Student: The site on this HigA2-like helix-turn-helix domain-containing protein from Aquitalea has a leucine on which the helices of an 83-residue minibinder converge.

The target sequence is MHHSPDPCIPSLSEDIKKSLIAELKQFVSTENEAINLGITAQQRLAILQQQTSYFTIDKLVDMVLRAGKRIHCTFEPSSR

The starting binder is SSLAEKLVELVRIYGEAAEQAERAPSLREQRRFLENLIARLERERRNVRADSEEERRRILRFIDAGKRSARRIIRAIDRALAQ

Predicted structure:
């Protein structure tokens, strides 16, 4: 069995960020989608490249909330 | 809207567990908090309700990802304690 010199205990916080980024990728597949959610080009790139260190959990949660709310508003036309 | 609301709820659960586990005074206590998280996620998995089957599957995937992560960390703790 391979045994590292210093056991590496994975971070639950980092794994949570990975899961949130995976959910966000579908909402920022185009630049226009990201702009509509207030997600900058740098943030979009970091999401697509799965750069967990670029974000805090709080920031990722805020983006997930915006994705849910903005997509509903965007897809519900107010025509008369 | 129900997908985002459920994700926020789960993230709050994960955040509380992560803070407790990271602040634990020992690996055994960290392990105990992670087992508690798994038990809670199993209850959440049984009680999932969503607006569509697609949303339900996404919520379940997020729950299962959290369970896999917690179990992976527990295995790492067990290896460290066995030294």
């Amino acid at each position: 069995m391979h045994h590292s010199p210093d056991p590496c205990i994975p971070s639950l916080s980092e794994d949570i960020k990975k899961s949130l980024i995976a959910e966000l990728k579908q909402f920022v597949s185009t630049e226009n989608e990201a702009i509509n959610l207030g997600i900058t080009a740098q943030q979009r790139l970091a999401i697509l490249q799965q750069q967990t260190s670029y974000f805090t959990i709080d920031k990722l949660v805020d983006m997930v909330l915006r994705a849910g709310k903005r997509i509903h508003c965007t897809f519900e036309p107010s025509s008369r | 809207s129900s997908l985002a609301e459920k994700l926020v709820e789960l993230v709050r659960i994960y955040g509380e567990a992560a803070e407790q586990a990271e602040r634990a005074p020992s690996l055994r206590e960290q392990r105990r908090f992670l087992e508690n998280l798994i038990a809670r996620l199993e209850r959440e998995r049984r009680n999932v309700r969503a607006d569509s089957e697609e949303e339900r599957r996404r919520i379940l995937r997020f729950i299962d990802a959290g369970k896999r992560s917690a179990r992976r960390i527990i295995r790492a703790i067990d290896r460290a304690l066995a030294q």

How do they fit together?

Tutor: That is target Leu12, touched by binder Ala18, Leu37 and Ile73. The target also offers nonpolar Ile9, Ile16, Leu20 and Val61, alongside acidic Asp15 and Glu23. All structures and binding effects here are computed predictions, not experimental measurements.

Student: What does binder Leu34 to Trp do?

Tutor: It is expected to reduce affinity. Leu34, in helix 2, only grazes target Leu12. With tryptophan the binder has no reliable placement, perhaps because the ring is too bulky there.

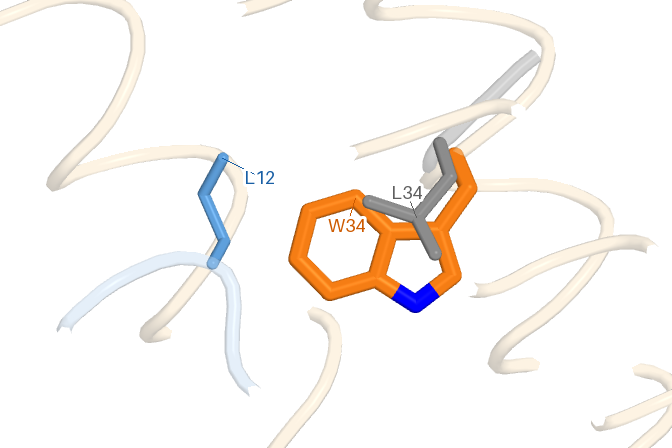
Leu34 to Trp near target Leu12, with the old side chain gray, the new one orange and target residues blue. Throughout, dashed lines are the polar contacts of just the one model drawn; the discussion ignores those that don't recur across predictions.

Student: And Ser69 to Glu?

Tutor: This is predicted to destabilize the complex greatly. Ser69, in helix 3, rests against target Asp15 and hydrogen-bonds to it. Glutamate gives no dependable pose, plausibly because it brings a longer, negative side chain up to another acid.

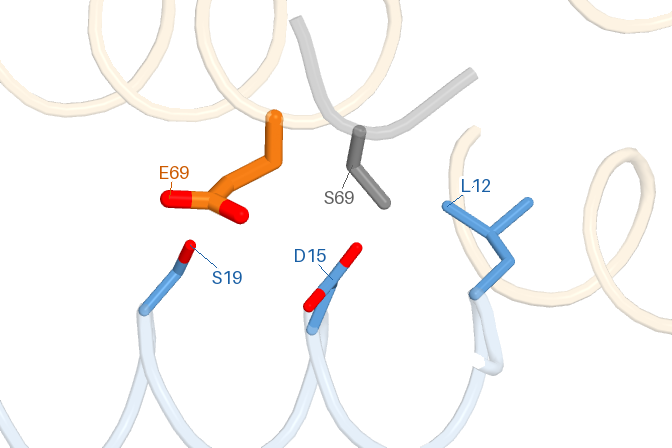
Ser69 to Glu beside target Leu12, Asp15 and Ser19.

Student: What about Ala21 to Leu?

Tutor: It is expected to enhance affinity, and this variant becomes the working design. Ala21, in helix 1, makes no lasting contact, whereas leucine reaches target Leu12. Burying more nonpolar surface probably outweighs the loosened contact between binder Ile77 and target Ile9.

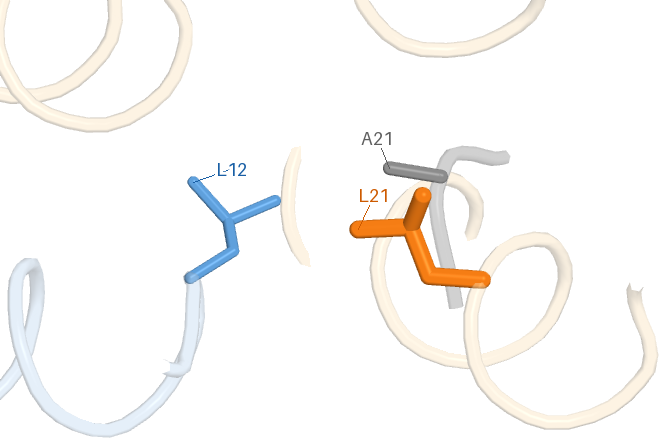
Ala21 to Leu beside target Leu12.

Student: Glu55 to Leu together with Gly66 to Met?

Tutor: The pair is predicted to destabilize the complex severely. In helix 3, Glu55 has no steady partner, while Gly66 brushes target Leu12 and Ile16. Methionine may not fit where glycine does, but the variant's pose is uncertain and neither mutation is isolated.

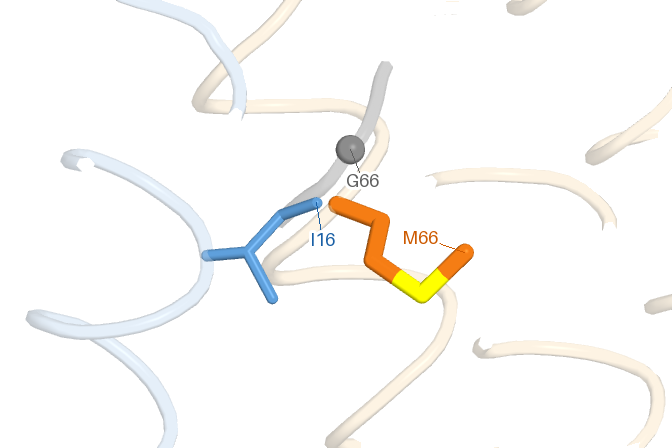
Gly66 to Met near target Ile16.

Student: How about Ala17 to Arg with Phe62 to Lys?

Tutor: Expect sharply reduced affinity. Ala17 skims target Leu12, and Phe62, in helix 3, lies against target Ile16 and Leu20. No convincing pose emerges. Both mutations bring charge toward nonpolar surface, so either could be responsible.

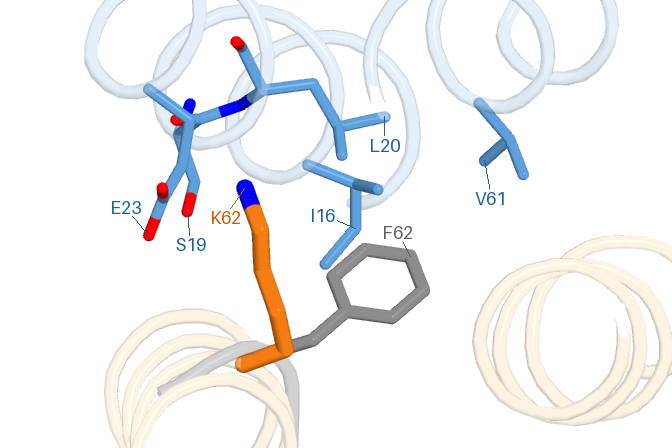
Phe62 to Lys, overlaid on the earlier pose, near target Ile16, Leu20 and Val61.

Student: Glu55 to Ser plus Ser69 to Val?

Tutor: A large destabilization of the complex is predicted, with no trustworthy placement. Valine lacks the hydroxyl that Ser69 offers target Asp15, a likelier cause than changing the unengaged Glu55.

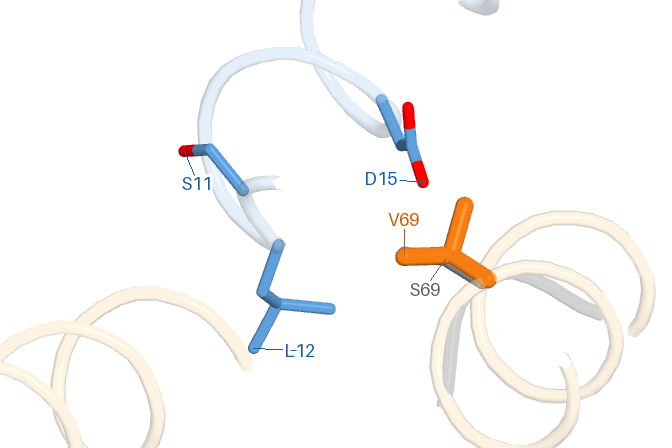
Ser69 to Val, overlaid on the earlier pose, near target Ser11, Leu12 and Asp15.

Student: What follows from Gln20 to Glu and Ala76 to Glu?

Tutor: They are expected to reduce affinity greatly. Gln20 has no regular contact, but Ala76, in helix 3, sits against target Ile9. A carboxylate would suit that nonpolar neighbor poorly, though the pose is unresolved and both mutations may contribute.

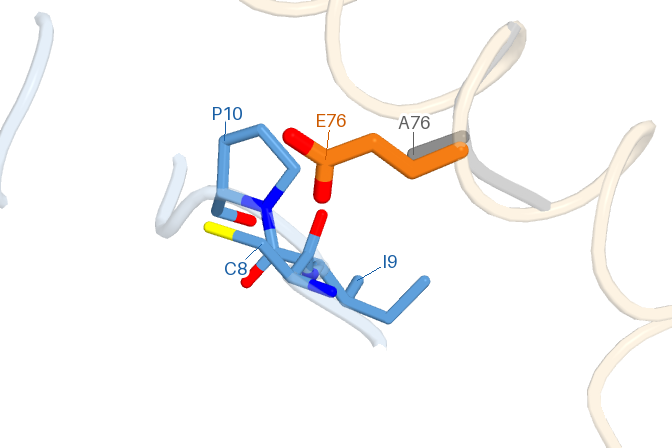
Ala76 to Glu, overlaid on the earlier pose, near target Cys8, Ile9 and Pro10.

Student: And Ser52 to Leu with Glu55 to His?

Tutor: This variant is predicted to destabilize the complex. Neither original residue engages the target steadily. Leu52, in a loop, now grazes target His72, and His55 grazes target Gly68. These faint contacts do not explain the loss.

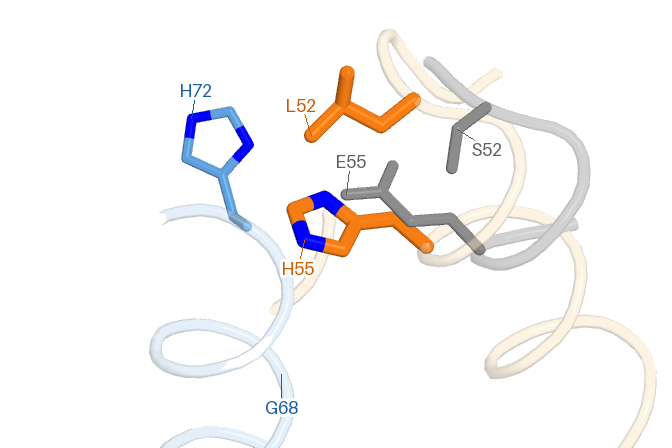
Ser52 to Leu and Glu55 to His near target Gly68 and His72.

Student: What does Glu55 to Ser do alone?

Tutor: Predicted affinity is about the same, and the mutation is not kept. Neither side chain holds onto the target. This points to Ser69 to Val as the damaging half of the earlier pair.

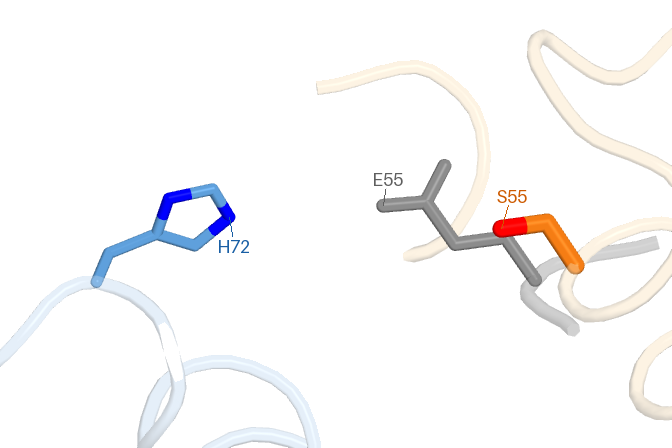
Glu55 to Ser, shown with target His72.

Student: Ala18 to Ile?

Tutor: The complex is predicted to be about as stable, so alanine stays. Isoleucine turns light touches from helix 1 on target Leu12 and Ser13 into fuller packing, but added contact need not bring a benefit.

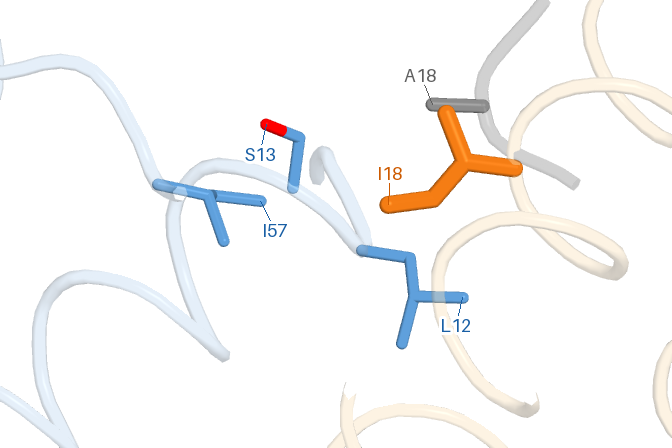
Ala18 to Ile near target Leu12, Ser13 and Ile57.

Student: How do Ile77 to Ala and Gln83 to Ala fare?

Tutor: Reduced affinity is expected. Position 77 brushes target Ile9 before and after, and terminal position 83 has no steady partner either way, so the contacts leave the cause open.

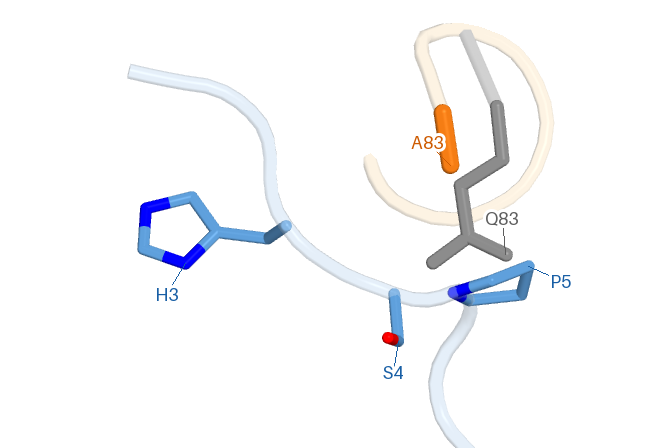
Gln83 to Ala, shown with target His3, Ser4 and Pro5.

Student: Val11 to Ala with Ala80 to Arg?

Tutor: Together they are predicted to stabilize the complex, and both join the working design. Val11, in helix 1, presses on target Ile57 and Val61, which alanine only skims, while binder Phe62 gains contact with Val61. In helix 3, previously unengaged position 80 forms a salt bridge with target Asp6. The gain could reflect that charge pair, an easier fit, or both.

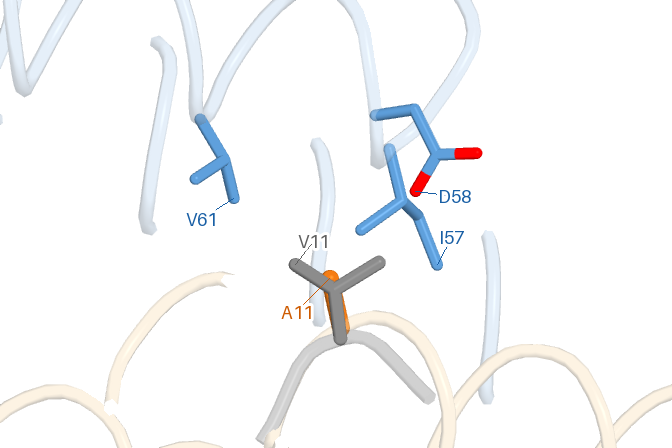
Val11 to Ala near target Ile57, Asp58 and Val61.

Student: What about Arg61 to Asn and Ala65 to Phe?

Tutor: A steep reduction in affinity is expected. Asparagine gives up Arg61's salt bridge to target Glu23. Ala65, also in helix 3, grazes target Ile16 and Ser19; phenylalanine leans on both and on Asp15, while binder Ala4 leaves target Leu65. Lost charge pairing or crowding could be the cause.

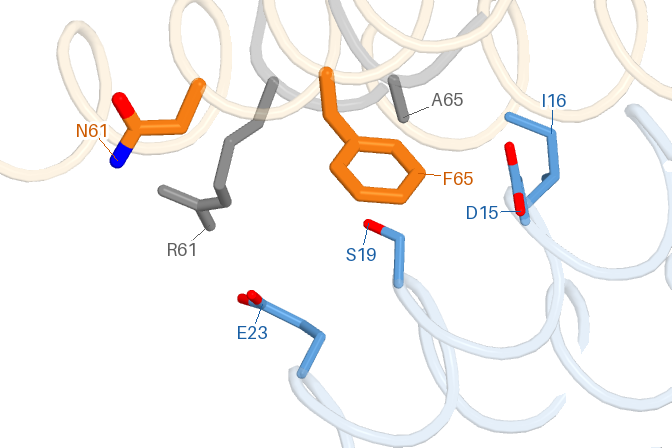
Arg61 to Asn and Ala65 to Phe near target Asp15, Ile16, Ser19 and Glu23.

Student: Phe62 to Glu combined with Ser69 to Glu?

Tutor: They are predicted to destabilize the complex greatly, leaving no reliable pose. One acid replaces the ring covering target Ile16, Leu20 and Val61, and the other replaces the hydroxyl at target Asp15. Ser69 to Glu is already damaging alone, so position 62's share is unclear.

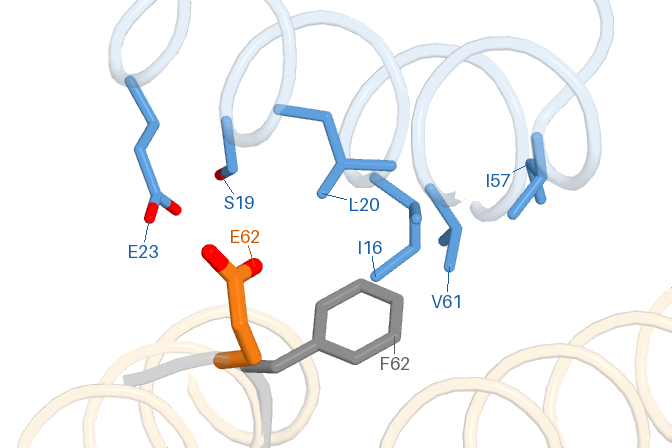
Phe62 to Glu, overlaid on the earlier pose, near target Ile16, Leu20, Glu23 and Val61.

Student: And Ala11 to Tyr with Gln30 to Ile?

Tutor: This variant is expected to reduce affinity substantially. Tyrosine replaces alanine's light touches with packing against target Leu20, Val61 and Val64, and binder Arg80 settles against target Asp6. However, binder Phe62 and Ala4 lose target Val61 and Leu65, respectively. Position 30 stays unengaged, so the ring wedging the surfaces apart is a plausible, unproven explanation.

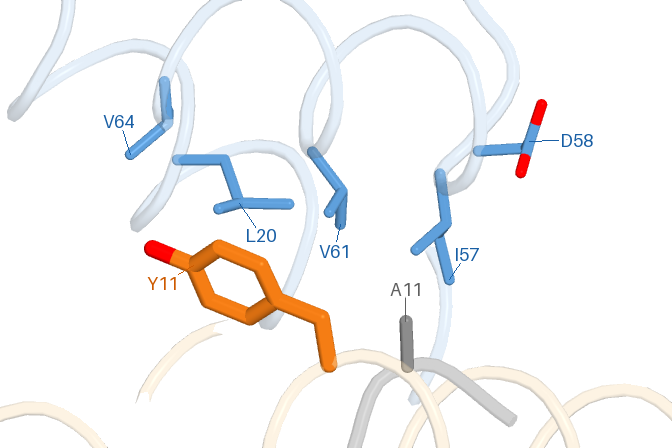
Ala11 to Tyr near target Leu20, Val61 and Val64.

Student: Ala18 to Asp plus Ala65 to Arg?

Tutor: The prediction is a strongly destabilized complex. Where the alanines touch only lightly, Asp18 hydrogen-bonds to target Ser11 and Ser13, and Arg65 meets target Ser19 and pairs with Glu23. Binder Leu27 also reaches target Ile9. Yet binder Arg58 loses its own Glu23 bridge, and Ala4 and Arg72 lose target Leu65 and Pro10, respectively. The new interactions may displace more useful ones.

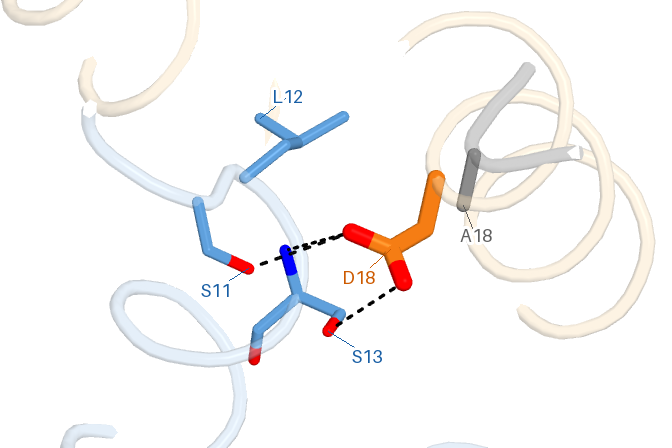
Ala18 to Asp beside target Ser11, Leu12 and Ser13.

Student: What do Tyr14 to Gln and Arg68 to Ala do?

Tutor: They are expected to enhance affinity, and both enter the working design. Glutamine keeps tyrosine's contact with target Ile16, while position 68 gives up a faint touch on target Ser19. The binder shifts: its Ala4, Leu7 and Val8 gain target Val64, Glu23 and Val61, respectively, as Ala4 and Leu7 leave target Leu65 and Phe62 leaves Ile16. Smaller side chains may allow better seating, though neither mutation can be credited alone.

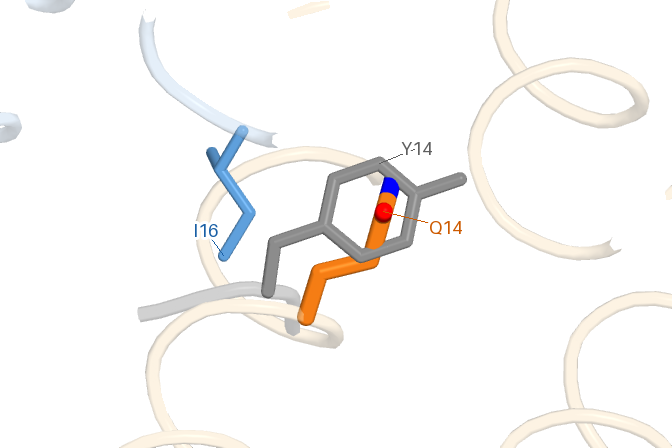
Tyr14 to Gln beside target Ile16, with the old binder overlaid on the new pose.

Student: Which design is best overall?

Tutor: The one carrying Val11 to Ala, Tyr14 to Gln, Ala21 to Leu, Arg68 to Ala and Ala80 to Arg. Together these are expected to enhance affinity greatly over the start, and the interface is predicted with confidence.

Its sequence is SSLAEKLVELARIQGEAAEQLERAPSLREQRRFLENLIARLERERRNVRADSEEERRRILRFIDAGKASARRIIRAIDRRLAQ

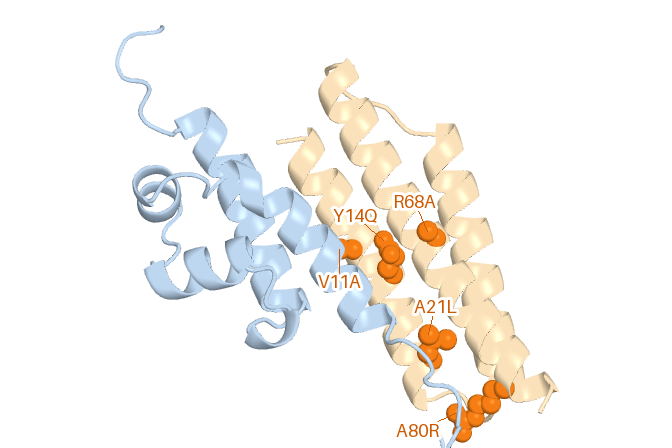
The final complex, with the target pale blue, the binder pale orange and side chains that differ from the start as orange spheres.

Student: So what does this target want from a binder?

Tutor: The predictions favor nonpolar cover for target Leu12, supplied by binder Ala18, Leu21, Leu37 and Ile73. Binder Phe62 covers target Leu20, Val8 meets the target helix bearing Val61, and Ala76 rests on target Ile9. The target's acids suit complementary partners: binder Ser69 and Arg72 for Asp15, and Arg58 and Arg61 for Glu23.

On the binder, the predictions argue most directly against glutamate or valine at 69 and tryptophan at 34. Paired mutations also suggest keeping 11, 65 and 66 small, leaving 62 and 76 uncharged, and avoiding new contacts that cost existing salt bridges.